Client: What is the target, and where is its site?

Consultant: It is an MPN domain-containing protein from Chloroflexota. The site is a mostly helical surface mixing hydrophobic side chains with arginines.

Client: Here is the target sequence: MQALEQEHLRVMLLDRRNRVMEIVDLYRGSVSSSQIRVGEIFREAVRKNASAIIVAHNHPSGDPTPSPDDVAVTRAILQAGKLLDVDVLDHLVIGQGCWVSLKERGLGFS

And the starting 73-residue minibinder: MSKEDKEFIEEFKKVIEKFVRAIKKAKKKGDKEAEEFLYSIFIEVVADFLGEANEKQKKEILKILEKLVKEIE

In silico complex, binder last:
């Protein structure tokens, strides 16, 4: 059943010293990242008083190349973070044995 | 009201108050784009809470929501 590997979204909640408070698993099943809901991310971040977050999700294909939807959702996450005073430090796409930082690639970030 | 009900309602209030403050700030600045974006997320979050709530919890969070939304006006 390798064709049914699920897409998982995780949010690493950080305190003011950038120490990990919690890793929240926002399960997405086999659907695309276009269904990532910014509200779920920030509900958790605000609930736990996180000062910063790192967002990560996997591609079931194993290819960590960011999609246009990944970049668009990253921009929305960054905008929400700015407005809600939660620093968004990075968005990571996890593949098979590899990963990509959207911040390092300048995709969605400044 | 059970301990679980009180925790749910407190969580709702905490989260929604943060969004309301951010919306009020955007409104004072006249930043309509930020205001509309925040409202779109706010609606998602409220819908999630309502979907998780039992009938007693729904009554309480709707009262809180009505009060907090008036503060935006």

Consultant: The model cannot place that binder with confidence. Every structure and binding verdict here comes from prediction, with nothing measured.

Client: What happens with V to A at position 45 and E to D at position 52 of the binder?

Consultant: The mutant scores about level with the start, which remains the running best. Both changes shorten side chains in helix 2, but neither design has a reliable pose to interpret.

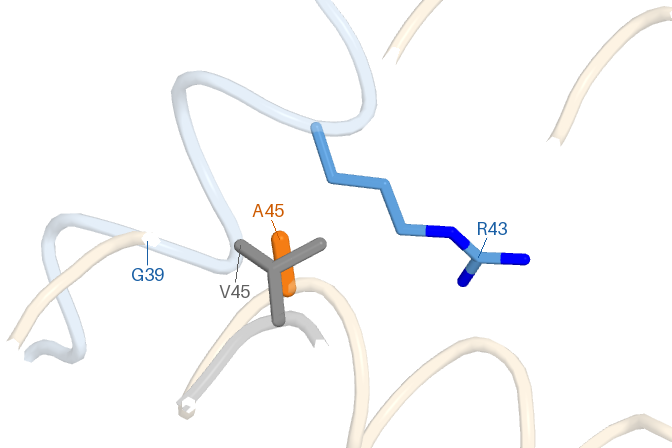
V to A at position 45 near target G39 and R43, with the old side chain gray, the new one orange and target residues blue. Throughout, dashed lines are the polar contacts of just the one model drawn; the text counts only contacts that most of the models share.

Client: What about A to S at position 34 and Y to R at position 39?

Consultant: Predicted affinity rises sharply, making this the running best. A confident pose emerges, with binder S34 against target L83, while binder R39 finds no consistent partner. That contact hardly explains such a gain, and neither change can be credited alone.

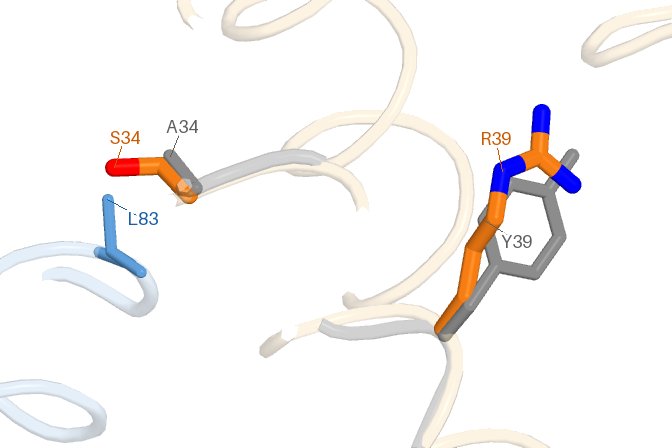
A to S at position 34 and Y to R at position 39, with target L83.

Client: Building on that, E to W at position 44 and V to Q at position 45?

Consultant: This scores far below the running best. Binder E44 had a salt bridge to target R37 and a hydrogen bond to the G39 backbone, while binder V45 lay against target G39 and R43. The pose becomes uncertain, perhaps because tryptophan drops the charge or glutamine puts a polar group in a close fit.

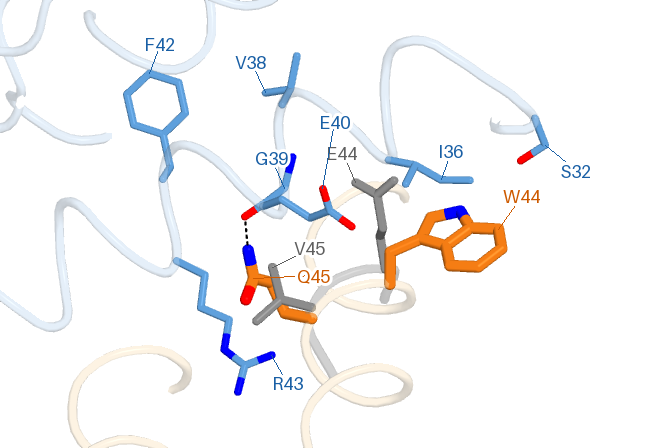
E to W at position 44 and V to Q at position 45, with target residues including I36, G39 and R43.

Client: And E to G at position 44 with E to Y at position 52?

Consultant: By the model, it is much less likely to bind, and no dependable pose remains. The binder gives up the glutamates that paired with target R37 and R43, and glycine may also loosen helix 2.

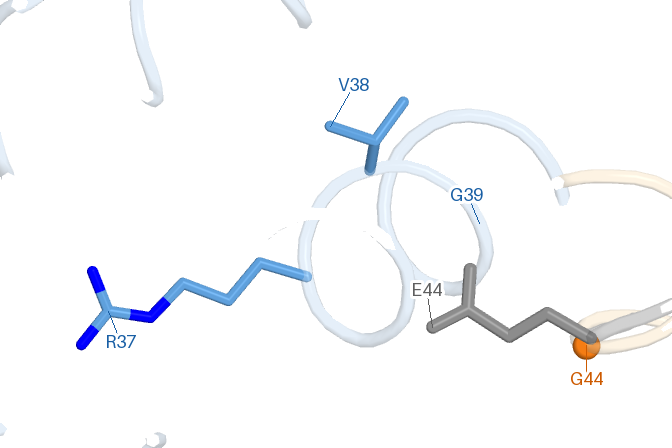
E to G at position 44, with target R37, V38 and G39.

Client: How about K to Y at position 14 and E to W at position 52?

Consultant: Predicted affinity falls. In helix 1, binder K14 hydrogen-bonded to target N49 and the R47 backbone; tyrosine keeps the N49 bond and leans on V46. Binder W52 rests against target R43, but cannot supply the old salt bridge. Binder D48 now pairs with that arginine, while binder K18 leaves target L84.

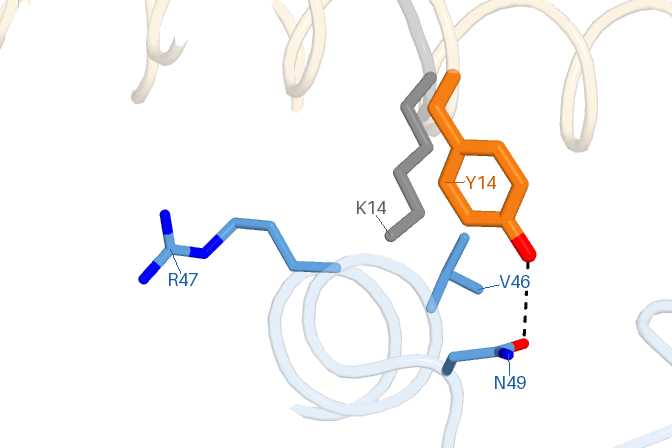
K to Y at position 14, with target V46, R47 and N49.

Client: What of I to N at position 41 and F to W at position 49?

Consultant: Expect a much weaker binder, with no trustworthy placement. Binder I41 grazed target V38, G39 and A80, and binder F49 lay against target R43. Asparagine may suit that nonpolar patch poorly, or the larger ring may not fit.

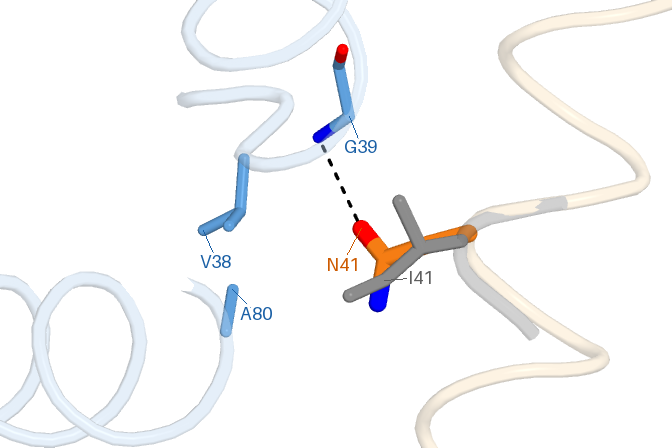
I to N at position 41, with target V38, G39 and A80.

Client: Suppose we take F to I at position 19 and D to N at position 48?

Consultant: That scores below the running best. Binder F19 sat against target L84, which isoleucine only brushes, and binder K18 loses its contact there too. Binder D48 had a salt bridge to target R37 but lay near the like-charged E40; asparagine instead hydrogen-bonds to target E40 and R43. Thinner coverage of L84 may outweigh those bonds.

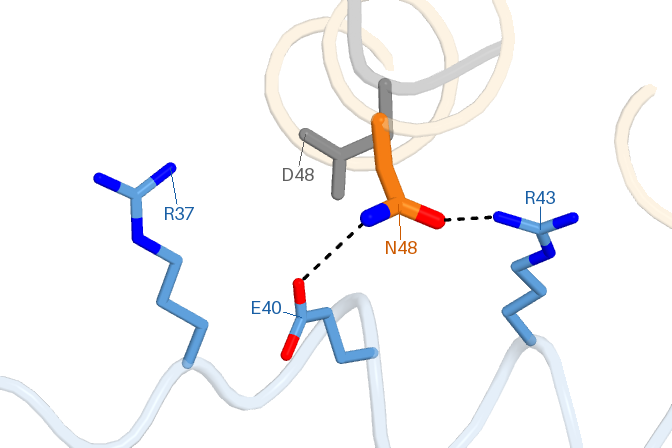
D to N at position 48, with target R37, E40 and R43.

Client: And V to T at position 15 with A to S at position 22?

Consultant: Predicted affinity drops steeply, and the pose is no longer reliable. Binder V15 nestled against target V46 and R47, while binder A22 skimmed target L83 and L84. Each change brings a hydroxyl to a largely nonpolar contact, where shedding water is probably costly.

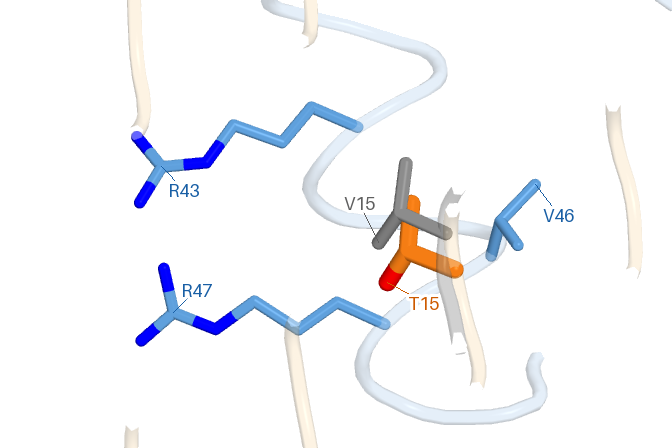
V to T at position 15, with target R43, V46 and R47.

Client: What comes of F to M at position 37 and V to N at position 45?

Consultant: The mutant is far less likely to bind, by the model, which cannot settle on a placement. Binder F37 spread across target A76, Q79, A80 and L83, a patch flexible methionine may cover less well. Asparagine also makes the binder's contact point with target G39 and R43 polar.

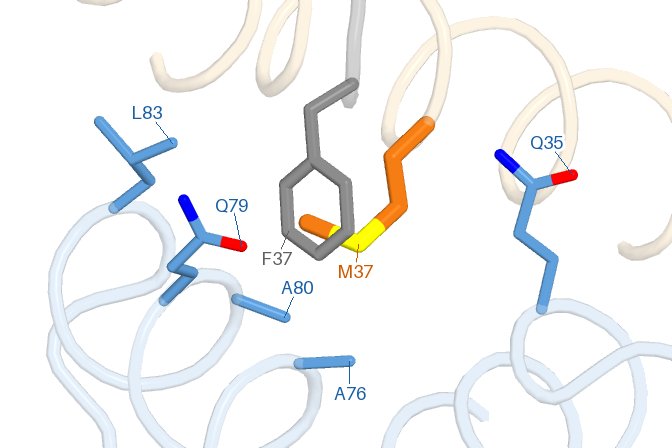
F to M at position 37, with target residues including A76, Q79, A80 and L83.

Client: How do K to F at position 14 and A to E at position 22 fare?

Consultant: They give what is expected to be a weaker binder. Binder F14 lies against target V46 and R47 without lysine's hydrogen bonds. Binder E22 replaces a light touch on target L83 and L84 with a negative charge near target D85, so repulsion may contribute.

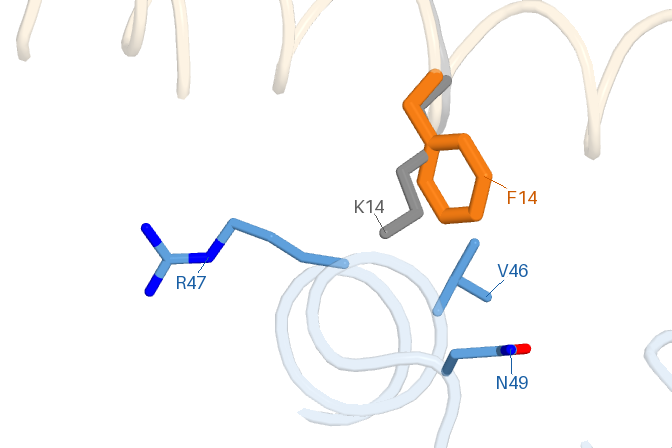
K to F at position 14, with target V46, R47 and N49.

Client: What about L to F at position 38 and E to Y at position 52?

Consultant: It scores far below the running best and has no clear pose. Binder L38 fitted against target L83 and L84, where a rigid ring may be awkward. Tyrosine again removes the charge that paired with target R43.

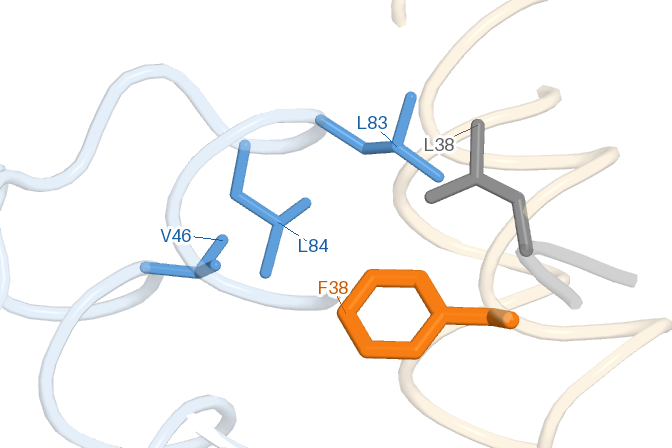
L to F at position 38, with target V46, L83 and L84.

Client: And S to T at position 34 with F to Y at position 49?

Consultant: Predicted affinity falls. Binder T34 meets target L83 as serine did, and binder Y49 keeps the ring's contact with target R43, adding a hydrogen bond. Helix 1 gains contacts with target R43 and R47, but binder L38 loses target L84, which may matter more.

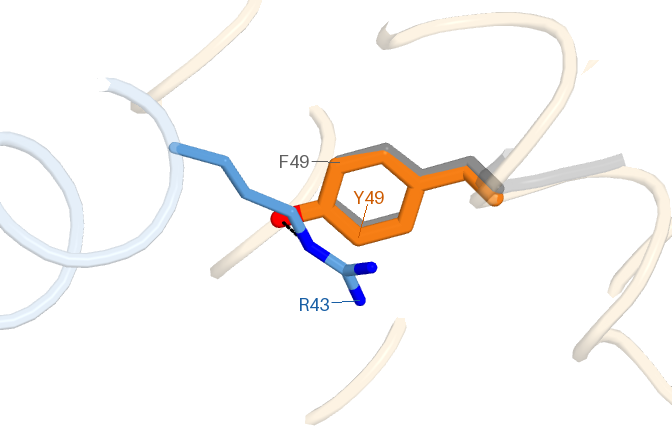
F to Y at position 49, with target R43.

Client: What happens with D to S at position 48 and E to K at position 66?

Consultant: This scores above the running best and takes its place. Binder S48 gives up the salt bridge to target R37 but hydrogen-bonds to target R43, including through backbone, and plausibly relieves repulsion from target E40. Binder position 66, in helix 3, has no lasting target contact either way, though an indirect effect is possible.

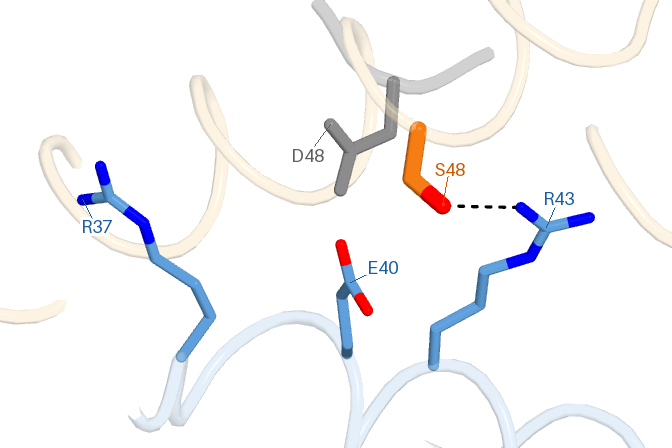
D to S at position 48, with target R37, E40 and R43.

Client: From there, E to G at position 11 and K to V at position 14?

Consultant: Predicted affinity rises, so this becomes the running best. Binder E11 had a salt bridge to target R47, and binder K14 bonded to that residue's backbone. Now G11 only grazes target R47 and V14 brushes target V46, while binder V15 gains contact with target R43. Smaller neighbours may let V15 settle closer, but the contacts explain little.

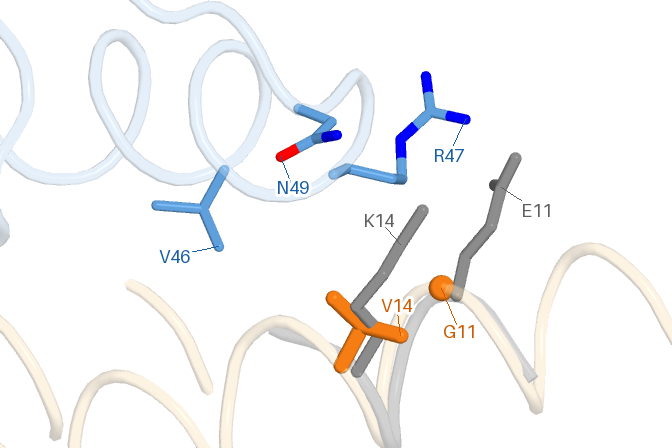
K to V at position 14 and E to G at position 11, with target V46, R47 and N49.

Client: How about S to Y at position 34 and L to I at position 38?

Consultant: The model makes this much less likely to bind, leaving its position uncertain. Both original binder residues touched target L83, and L38 also reached target L84. Tyrosine's bulk or isoleucine's different branching could spoil that fit.

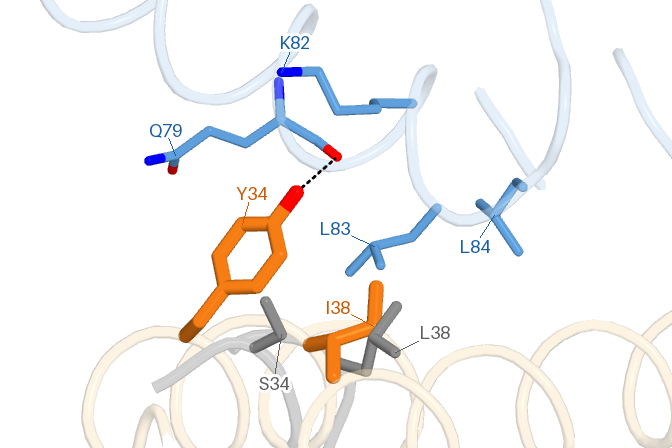
L to I at position 38 and S to Y at position 34, with target Q79, K82, L83 and L84.

Client: And V to H at position 15 with E to Q at position 44?

Consultant: A far weaker binder is expected, without a credible pose. Binder V15 was tucked against target R43, V46 and R47, where histidine may be too large and polar. Binder E44 now lay against target Q35 and I36 with no salt bridge, so glutamine's part is unclear.

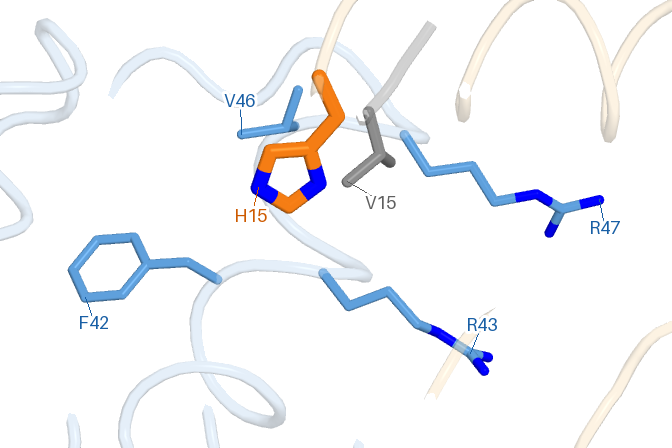
V to H at position 15, with target F42, R43, V46 and R47.

Client: Which design comes out best overall?

Consultant: The one carrying G11, V14, S34, R39, S48 and K66, which scores far above the start and has a confidently predicted interface: MSKEDKEFIEGFKVVIEKFVRAIKKAKKKGDKESEEFLRSIFIEVVASFLGEANEKQKKEILKILKKLVKEIE

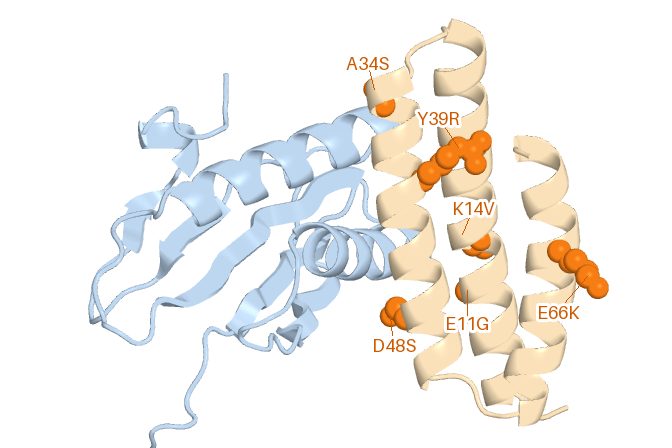
The final complex, with the target pale blue, the binder pale orange and side chains that differ from the start as orange spheres.

Client: So what does this target want from a binder?

Consultant: The predictions favor hydrophobic cover for target L83 and L84 from binder F19, F37 and L38, with K18 bonding to the L84 backbone and a small S34 alongside. They favor compact nonpolar residues at binder positions 15, 41 and 45, against target V46, V38 and G39 respectively. Around target R43, they favor binder S48 for hydrogen bonding, F49 for its ring and E52 for its charge. Binder E44 is worth keeping beside target Q35 and I36.

They disfavor polar replacements at binder positions 15, 41 and 45, aromatics at 14 and 52, reshaping of F37 or L38, and acids near target E40 or D85. Since the changes came in pairs, each preference is an inference.